# Reading a minibinder interface through its mutations

The target is a bacterial DUF7336 domain-containing protein.

Target sequence: MSKVYLLEHTVDDKPERMKIIGIFSSENDAKKAIEQLSSKQGFESTKNGFNIDEYELDKLNWSEGFVL

Starting minibinder: SNMSKDELIAAVGQTLQEIIKRQRRRLGRPSEEVEVDYDELEKYSKEQLERLLELQQAYLAAGDGDFAAFLVAFAEIAS

The two are predicted to dock like this:
């Protein structure tokens, strides 16, 4: 079963403002990206703002129409 | 293509913002400001940007189908 990981960043007091960081095929790669970015300017004081959202591929969501 | 690379970057970024906002709204999450790093988009080839825009437009036209499948396709083109 395949999964995909979306990495995003928000500041604690403005959850309506999110930044898209990357899309990864493994949680470990997303965590490596967090490590690399945590030392950069603009992220070092908001390290807790990184979030990894996991999505499962759902084959039952195929919505192909049928035209006869 | 009749679009310049700069025009493709803007279109891909704006379309990605819309797709992510729709997904966040569907999940009941704050969606007012989704930021895309346009400097990172400059690193892609014109061909990659054309494929990303085509993917994004097809996703929207299908009525926001399978977001996970969209993310995978996006990442495959961008890699």
């Amino acid at each position: 079963m395949s999964k995909v990981y979306l990495l995003e960043h928000t500041v604690d007091d403005k959850p309506e403002r999110m930044k898209i960081i990357g899309i990864f095929s493994s949680e470990n790669d997303a965590k490596k990206a967090i490590e690399q970015l945590s030392s950069k300017q603009g992220f070092e004081s908001t390290k807790n703002g990184f979030n990894i959202d996991e999505y499962e591929l759902d084959k039952l969501n195929w919505s192909e129409g049928f035209v006869l | 293509s009749n679009m310049s690379k700069d025009e493709l970057i803007a279109a891909v970024g704006q379309t990605l913002q819309e797709i992510i906002k729709r997904q966040r709204r569907r999940l009941g999450r704050p969606s007012e400001e989704v930021e895309v790093d346009y400097d990172e988009l400059e690193k892609y080839s014109k061909e990659q940007l054309e494929r990303l825009l085509e993917l994004q437009q097809a996703y929207l036209a299908a009525g926001d189908g399978d977001f996970a499948a969209f993310l995978v396709a996006f990442a495959e083109i961008a890699s």

All structures and binding outcomes here were predicted by computer, and none was measured.

## 1. I20Y and L71G

The binder's Ile20, in helix 1, lay against target Met18 and Ile20. Its Leu71, in helix 4, nestled among target Val4, Leu6, Ile23 and Tyr55. Predicted affinity was far lower than for the starting design, the first reference. The variant could not be placed reliably. Glycine may have emptied a hydrophobic site and loosened the helix, or tyrosine may have crowded its neighbors.

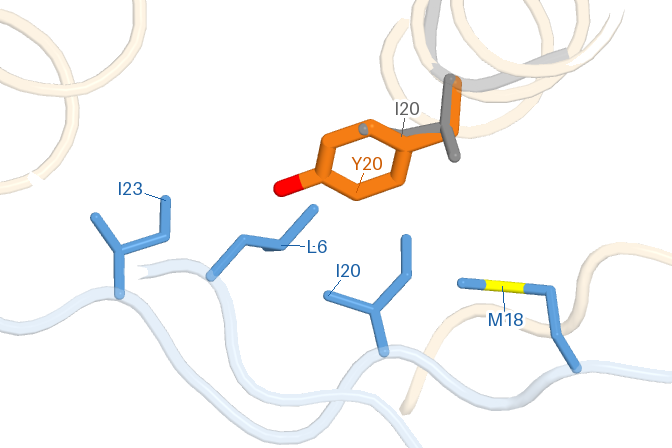
I20Y overlaid on the reference pose near target Met18 and Ile20, with the old side chain gray, the new one orange and target residues blue. The close-ups each come from a single predicted structure, whose polar contacts are dashed; the text goes by what most predictions agree on, which may be fewer bonds.

## 2. L16K and A68L

Binder Leu16, in helix 1, touched target Ile20, while Ala68, in helix 4, met target Tyr55 and Leu57. These mutations were expected to reduce affinity sharply. No dependable pose emerged. Placing lysine's charge against a hydrocarbon surface was one plausible cost, and fitting leucine into alanine's space was another.

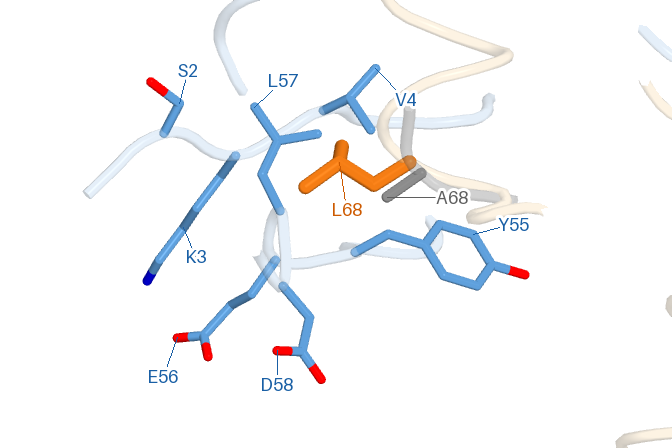
A68L overlaid on the reference pose near target Val4, Tyr55 and Leu57.

## 3. E32D

Glu32, in a binder loop, rested against target Glu16. Shortening it left predicted affinity about the same. Aspartate only grazed Glu16, and binder Glu33 lost its backbone hydrogen bond to that residue, suggesting that this edge of the interface contributed little. The reference was retained.

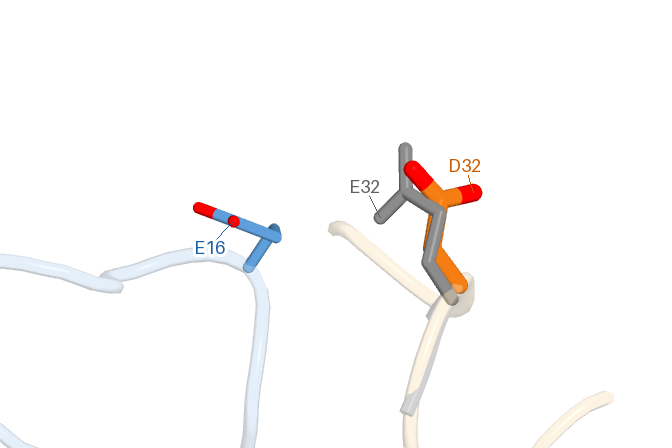
E32D beside target Glu16.

## 4. L71I

This variant swapped binder Leu71, the partner of target Val4, Leu6, Ile23 and Tyr55, for its isomer. Predicted affinity hardly moved, and the mutation was not kept.

Isoleucine held only Ile23 and Tyr55. Elsewhere, binder Asp37 and Glu40 reached target Ile21, and Asp37 formed a backbone hydrogen bond with target Ile20, while binder Leu16, Arg29 and Glu32 lost contacts. The gains and losses may have balanced.

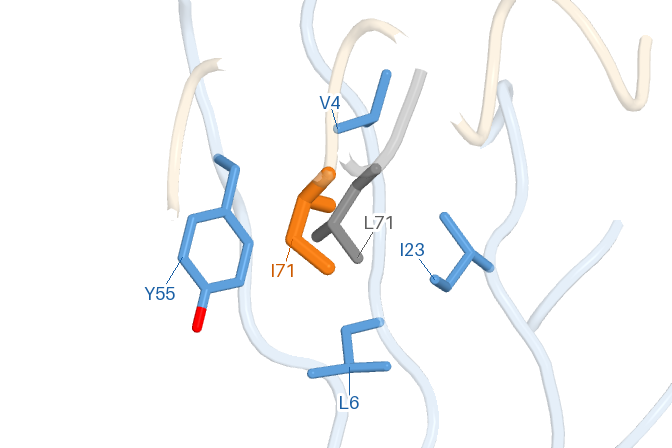
L71I among target Val4, Leu6, Ile23 and Tyr55.

## 5. I20K and E35Y

Binder Ile20 covered target Met18 and Ile20. Glu35, in the binder's strand, made backbone hydrogen bonds to those same residues and leaned on target Lys19. Predicted affinity was much lower with this pair, and the binding position became uncertain. Lysine brought charge to a hydrophobic patch, and tyrosine removed an acid near target Lys19. Either could have been responsible.

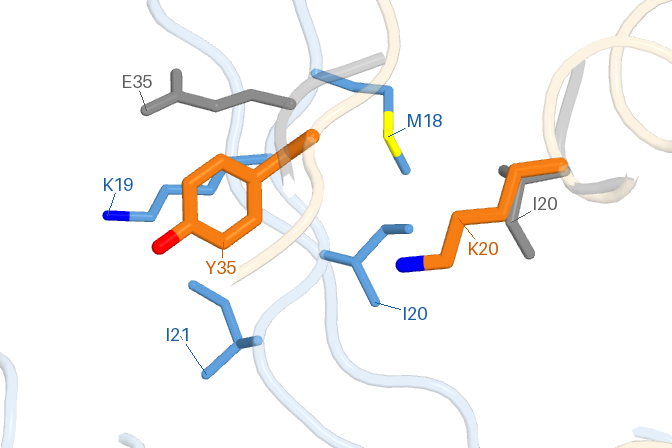
E35Y and I20K overlaid on the reference pose along target Met18, Lys19, Ile20 and Ile21.

## 6. L27R and V34I

Leu27, in binder helix 1, only brushed target Tyr55, whereas the strand residue Val34 sat against target Met18 and Ile20. The variant was expected to leave affinity essentially unchanged, so the reference stood.

Ile34 preserved valine's contacts. Arg27 formed a salt bridge with target Asp53 and both hydrogen-bonded to and lay against Tyr55, while binder Glu35 paired with target Arg17. Such polar contacts may barely repay the cost of shedding water.

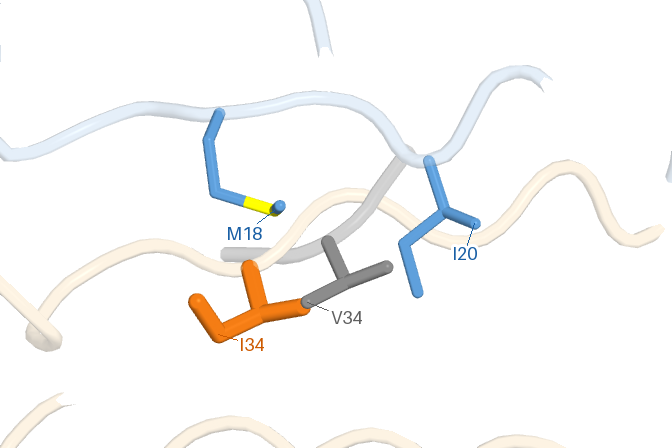
V34I against target Met18 and Ile20.

## 7. R29W, E32S and F67S

In the binder's loop, Arg29 formed a salt bridge with target Asp53 and Glu32 touched target Glu16. Phe67, in helix 4, lay on target Tyr55. A large drop in predicted affinity followed, with no trustworthy pose. Variant 4 had lost both loop contacts without harm, so removing the ring at 67 or introducing a bulky tryptophan seemed likelier causes.

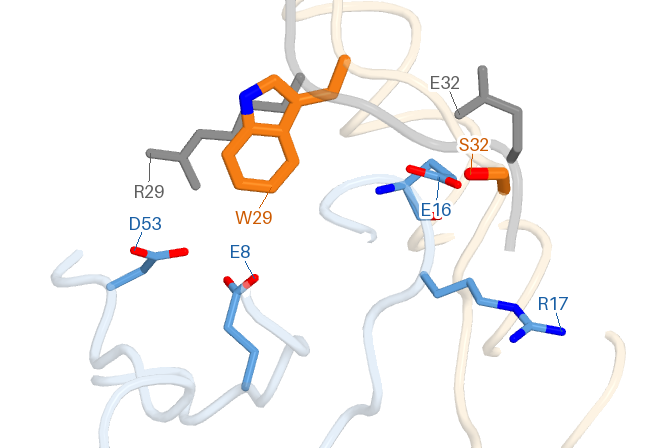
R29W and E32S overlaid on the reference pose near target Glu8, Glu16, Arg17 and Asp53.

## 8. E35D

Binder Glu35 joined the backbone of target Met18 and Ile20 and touched Lys19. With aspartate, predicted affinity was about level with the reference, which stayed in place. All these contacts survived, probably because strand pairing uses main-chain atoms and the shorter side chain kept the charge.

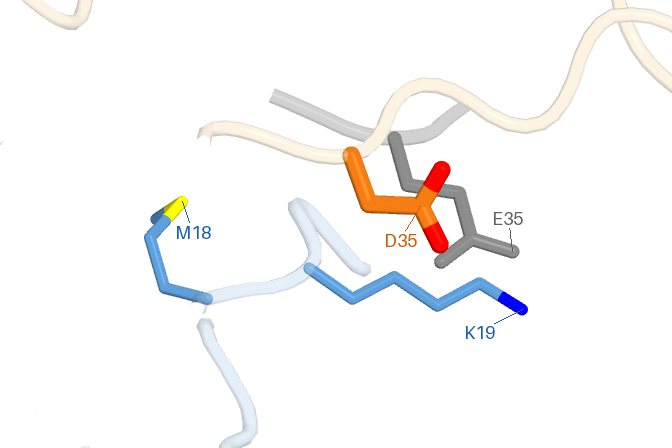
E35D beside target Met18 and Lys19.

## 9. Q23I, D66N and L71W

Binder Gln23, in helix 1, and Asp66, in a loop, had only glancing contact with target Tyr55 and Asp58, respectively. Leu71 filled the site formed by target Val4, Leu6, Ile23 and Tyr55. Together, the mutations were expected to reduce affinity greatly. The modelled arrangement was unreliable. Tryptophan may have overfilled a site that accepted leucine and isoleucine, although it was not tested alone.

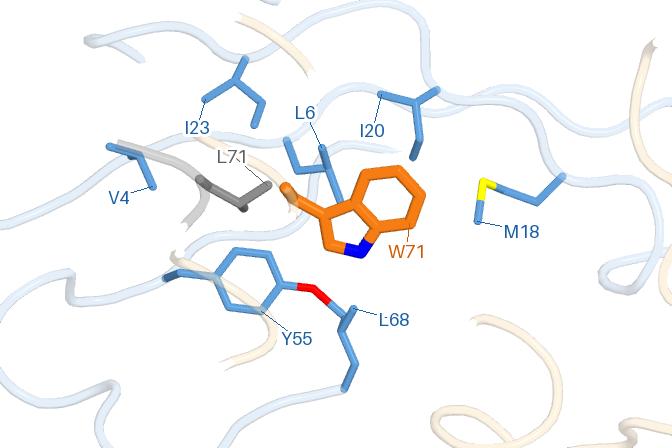
L71W with target residues including Val4, Leu6, Ile23 and Tyr55.

## 10. I20E, E33D and V34F

Binder Ile20 and Val34 shared target Met18 and Ile20. The loop residue Glu33 made backbone hydrogen bonds to target Glu16 and Met18, and lay along Arg17 in a salt bridge. Predicted affinity was lower, and no convincing pose was found. An acid at 20 or a large ring at 34 could have disturbed the shared hydrophobic patch, though the three effects could not be separated.

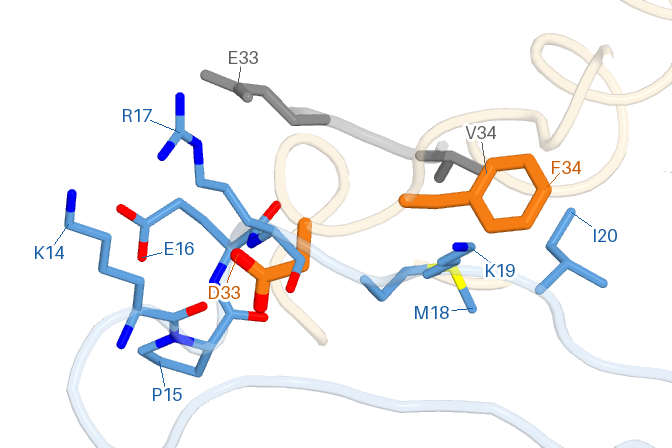
E33D and V34F overlaid on the reference pose along target Glu16 through Ile20.

## 11. E33G and F74Y

Binder Glu33 paired with target Arg17 and bonded to the backbone of Glu16 and Met18. Phe74, in helix 4, touched target Ile23. This variant was expected to enhance affinity and became the reference.

The pose shifted. Gly33 kept only the Met18 bond, and Tyr74 stayed on Ile23. Binder Asp37 gained a backbone bond to target Ile20 and contact with Ile21, while Ala75 reached target Phe24. Binder Ile20 left Met18, and Arg29 and Glu32 lost their partners. Glycine's flexibility may have let the strand settle better, but the tyrosine could also have contributed.

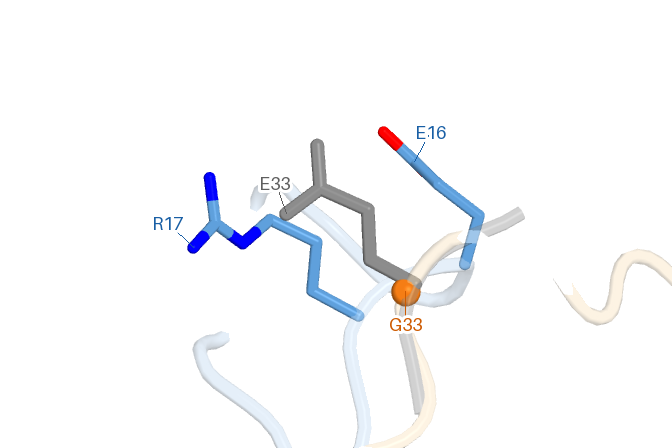
E33G near target Glu16 and Arg17.

## 12. A68V

In the shifted pose, binder Ala68 merely skimmed target Val4, Tyr55, Glu56 and Leu57. Predicted affinity was higher with valine, and the mutation was carried forward.

Val68 sat firmly against Tyr55 and Leu57. Binder Val72 also reached target Ser2, while Val34 lost contact with Met18. Two added methyl groups probably filled a small gap against this hydrophobic surface.

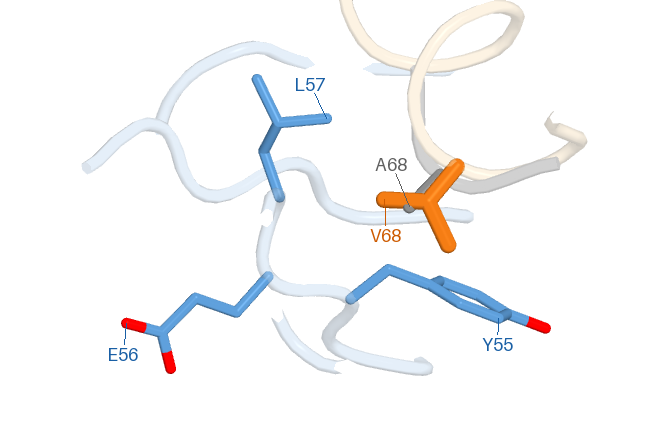
A68V beside target Tyr55, Glu56 and Leu57.

## 13. D37F, E40W and F67Y

Binder Asp37, in the loop after the strand, touched target Lys19 and Ile21 and bonded to the backbone of Ile20. Glu40, in helix 2, also met Ile21, and Phe67 rested on target Tyr55. The three mutations were expected to enhance affinity, and all entered the reference.

Phe37 kept the backbone bond and contacted target Ile21, Leu37 and Phe43. Trp40 spread across target Ile21, Phe24, Ala33 and Leu37. Tyr67 remained on Tyr55, and binder Glu35 gained a salt bridge to Lys19. Replacing two acids with rings probably helped by burying a hydrophobic patch that extended onto the target's helix.

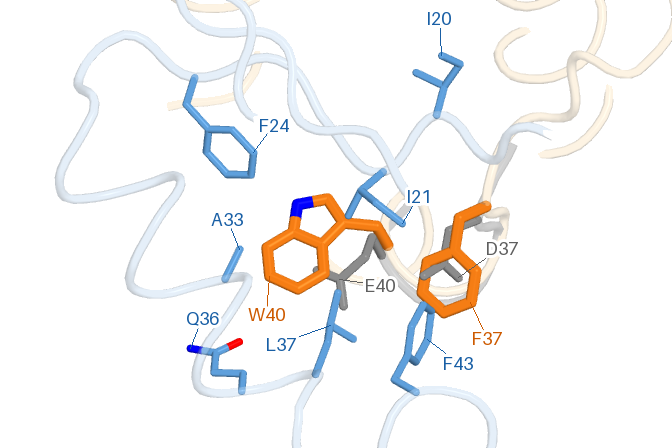
D37F and E40W against target Ile21, Phe24, Ala33, Leu37 and Phe43.

## 14. Y67E, V68I and A69M

In binder helix 4, Tyr67 lay on target Tyr55, Val68 met Tyr55 and Leu57, and Ala69 scarcely reached Leu57. Predicted affinity fell far below that of the reference.

The binder moved, and neither Glu67 nor Met69 held a lasting contact. Ile68 touched Tyr55 and Leu60. Despite some new contacts elsewhere, the Lys19 salt bridge disappeared, binder Val34 left target Ile20, and Phe37 left target Leu37. As in variant 7, losing the ring at 67 was a plausible but unisolated cause.

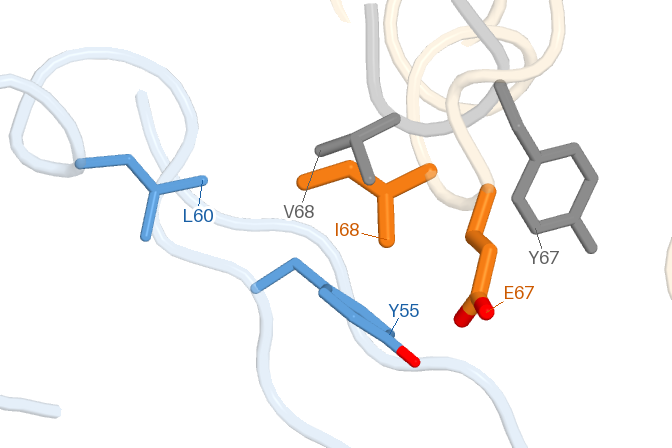
V68I and Y67E near target Tyr55 and Leu60, with the old binder overlaid on the new pose.

## 15. G33T, V68Y and Y74N

Binder Gly33 bonded to the backbone of target Met18, Val68 contacted target Tyr55 and Leu57, and Tyr74 covered target Ile23. This combination was expected to reduce affinity severely.

Thr33 traded the Met18 bond for contact and a hydrogen bond with Glu16. Tyr68 touched Val4, Tyr55, Glu56 and Leu57 and hydrogen-bonded to the backbone of Met1 and Ser2. Asn74 still met Ile23, but binder Phe37 lost target Leu37. The contacts alone did not explain so large a loss. Weaker strand pairing, crowding at 68 or a polar group against Ile23 may have contributed.

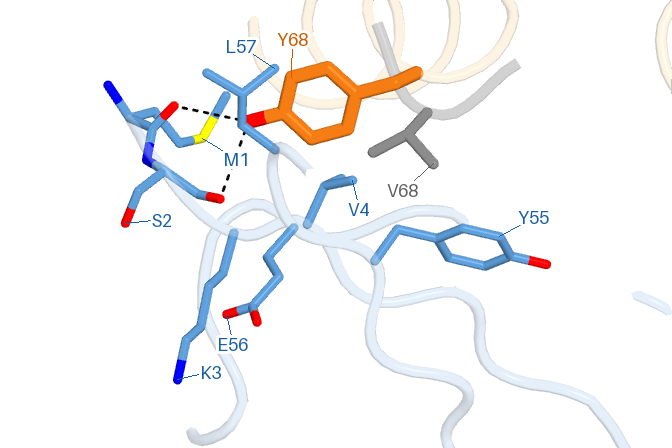
V68Y among target Met1, Ser2, Val4, Tyr55, Glu56 and Leu57.

## 16. R24T and F37A

Arg24, in binder helix 1, lay along target Met18. Phe37 contacted target Ile21, Leu37 and Phe43 while bonding to the backbone of Ile20. With both shortened, predicted affinity was lower, and the reference was kept.

Thr24 made no persistent contact. Ala37 preserved the backbone bond and the Ile21 contact but lost Leu37 and Phe43, and binder Val36 replaced Val34 against target Ile20. Both mutations uncovered hydrophobic surface, so both may have mattered.

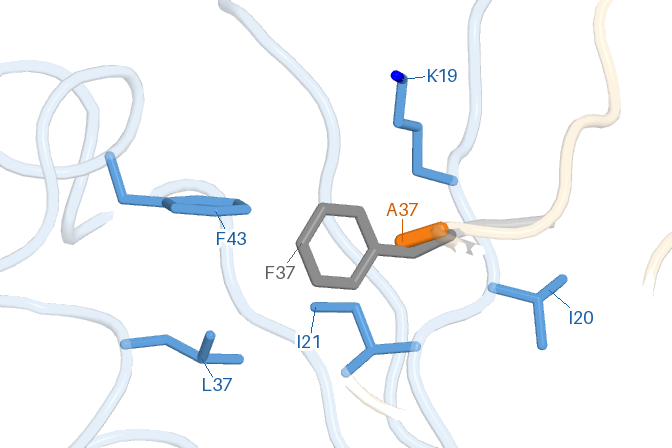
F37A near target Ile20, Ile21, Leu37 and Phe43.

## What the predictions favor

Variant 13 was the best design, carrying E33G, D37F, E40W, F67Y, A68V and F74Y. Its predicted affinity was far higher than that of the starting design, and its interface was modelled with confidence.

Final sequence: SNMSKDELIAAVGQTLQEIIKRQRRRLGRPSEGVEVFYDWLEKYSKEQLERLLELQQAYLAAGDGDYVAFLVAYAEIAS

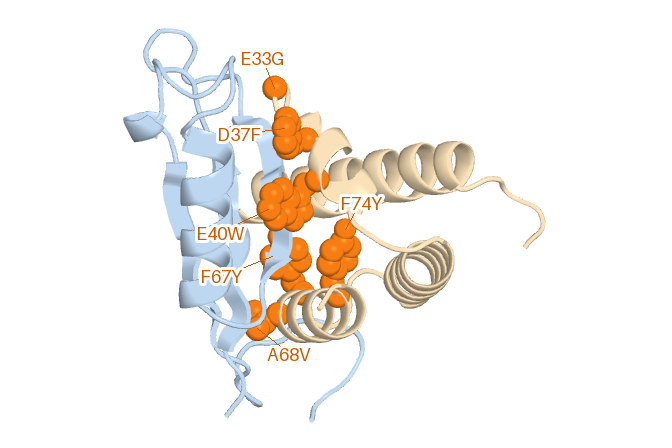
The final complex, with the target pale blue, the binder pale orange and side chains changed from the start as orange spheres.

The predictions favored backbone pairing of binder residues 33, 35 and 37 with target Met18 and Ile20, flanked by hydrophobic side chains. Binder Ile20 and a branched aliphatic residue at 34 covered this strand, with Arg24 alongside. Position 35 accepted either acid near target Lys19. Large aromatics at 37 and 40 suited the patch formed by target Ile21, Phe24, Ala33, Leu37 and Phe43.

Along helix 4, the favored pattern was a ring at 67 against target Tyr55, valine at 68 against Tyr55 and Leu57, leucine or isoleucine at 71 against Ile23 and Tyr55, and a ring at 74 over Ile23. Extra peripheral salt bridges brought no clear predicted benefit. The changes to avoid, judged only from variants with several mutations, were charges at 16 or 20, loss of the rings at 37, 67 or 74, side chains larger than valine at 68, and glycine or tryptophan at 71.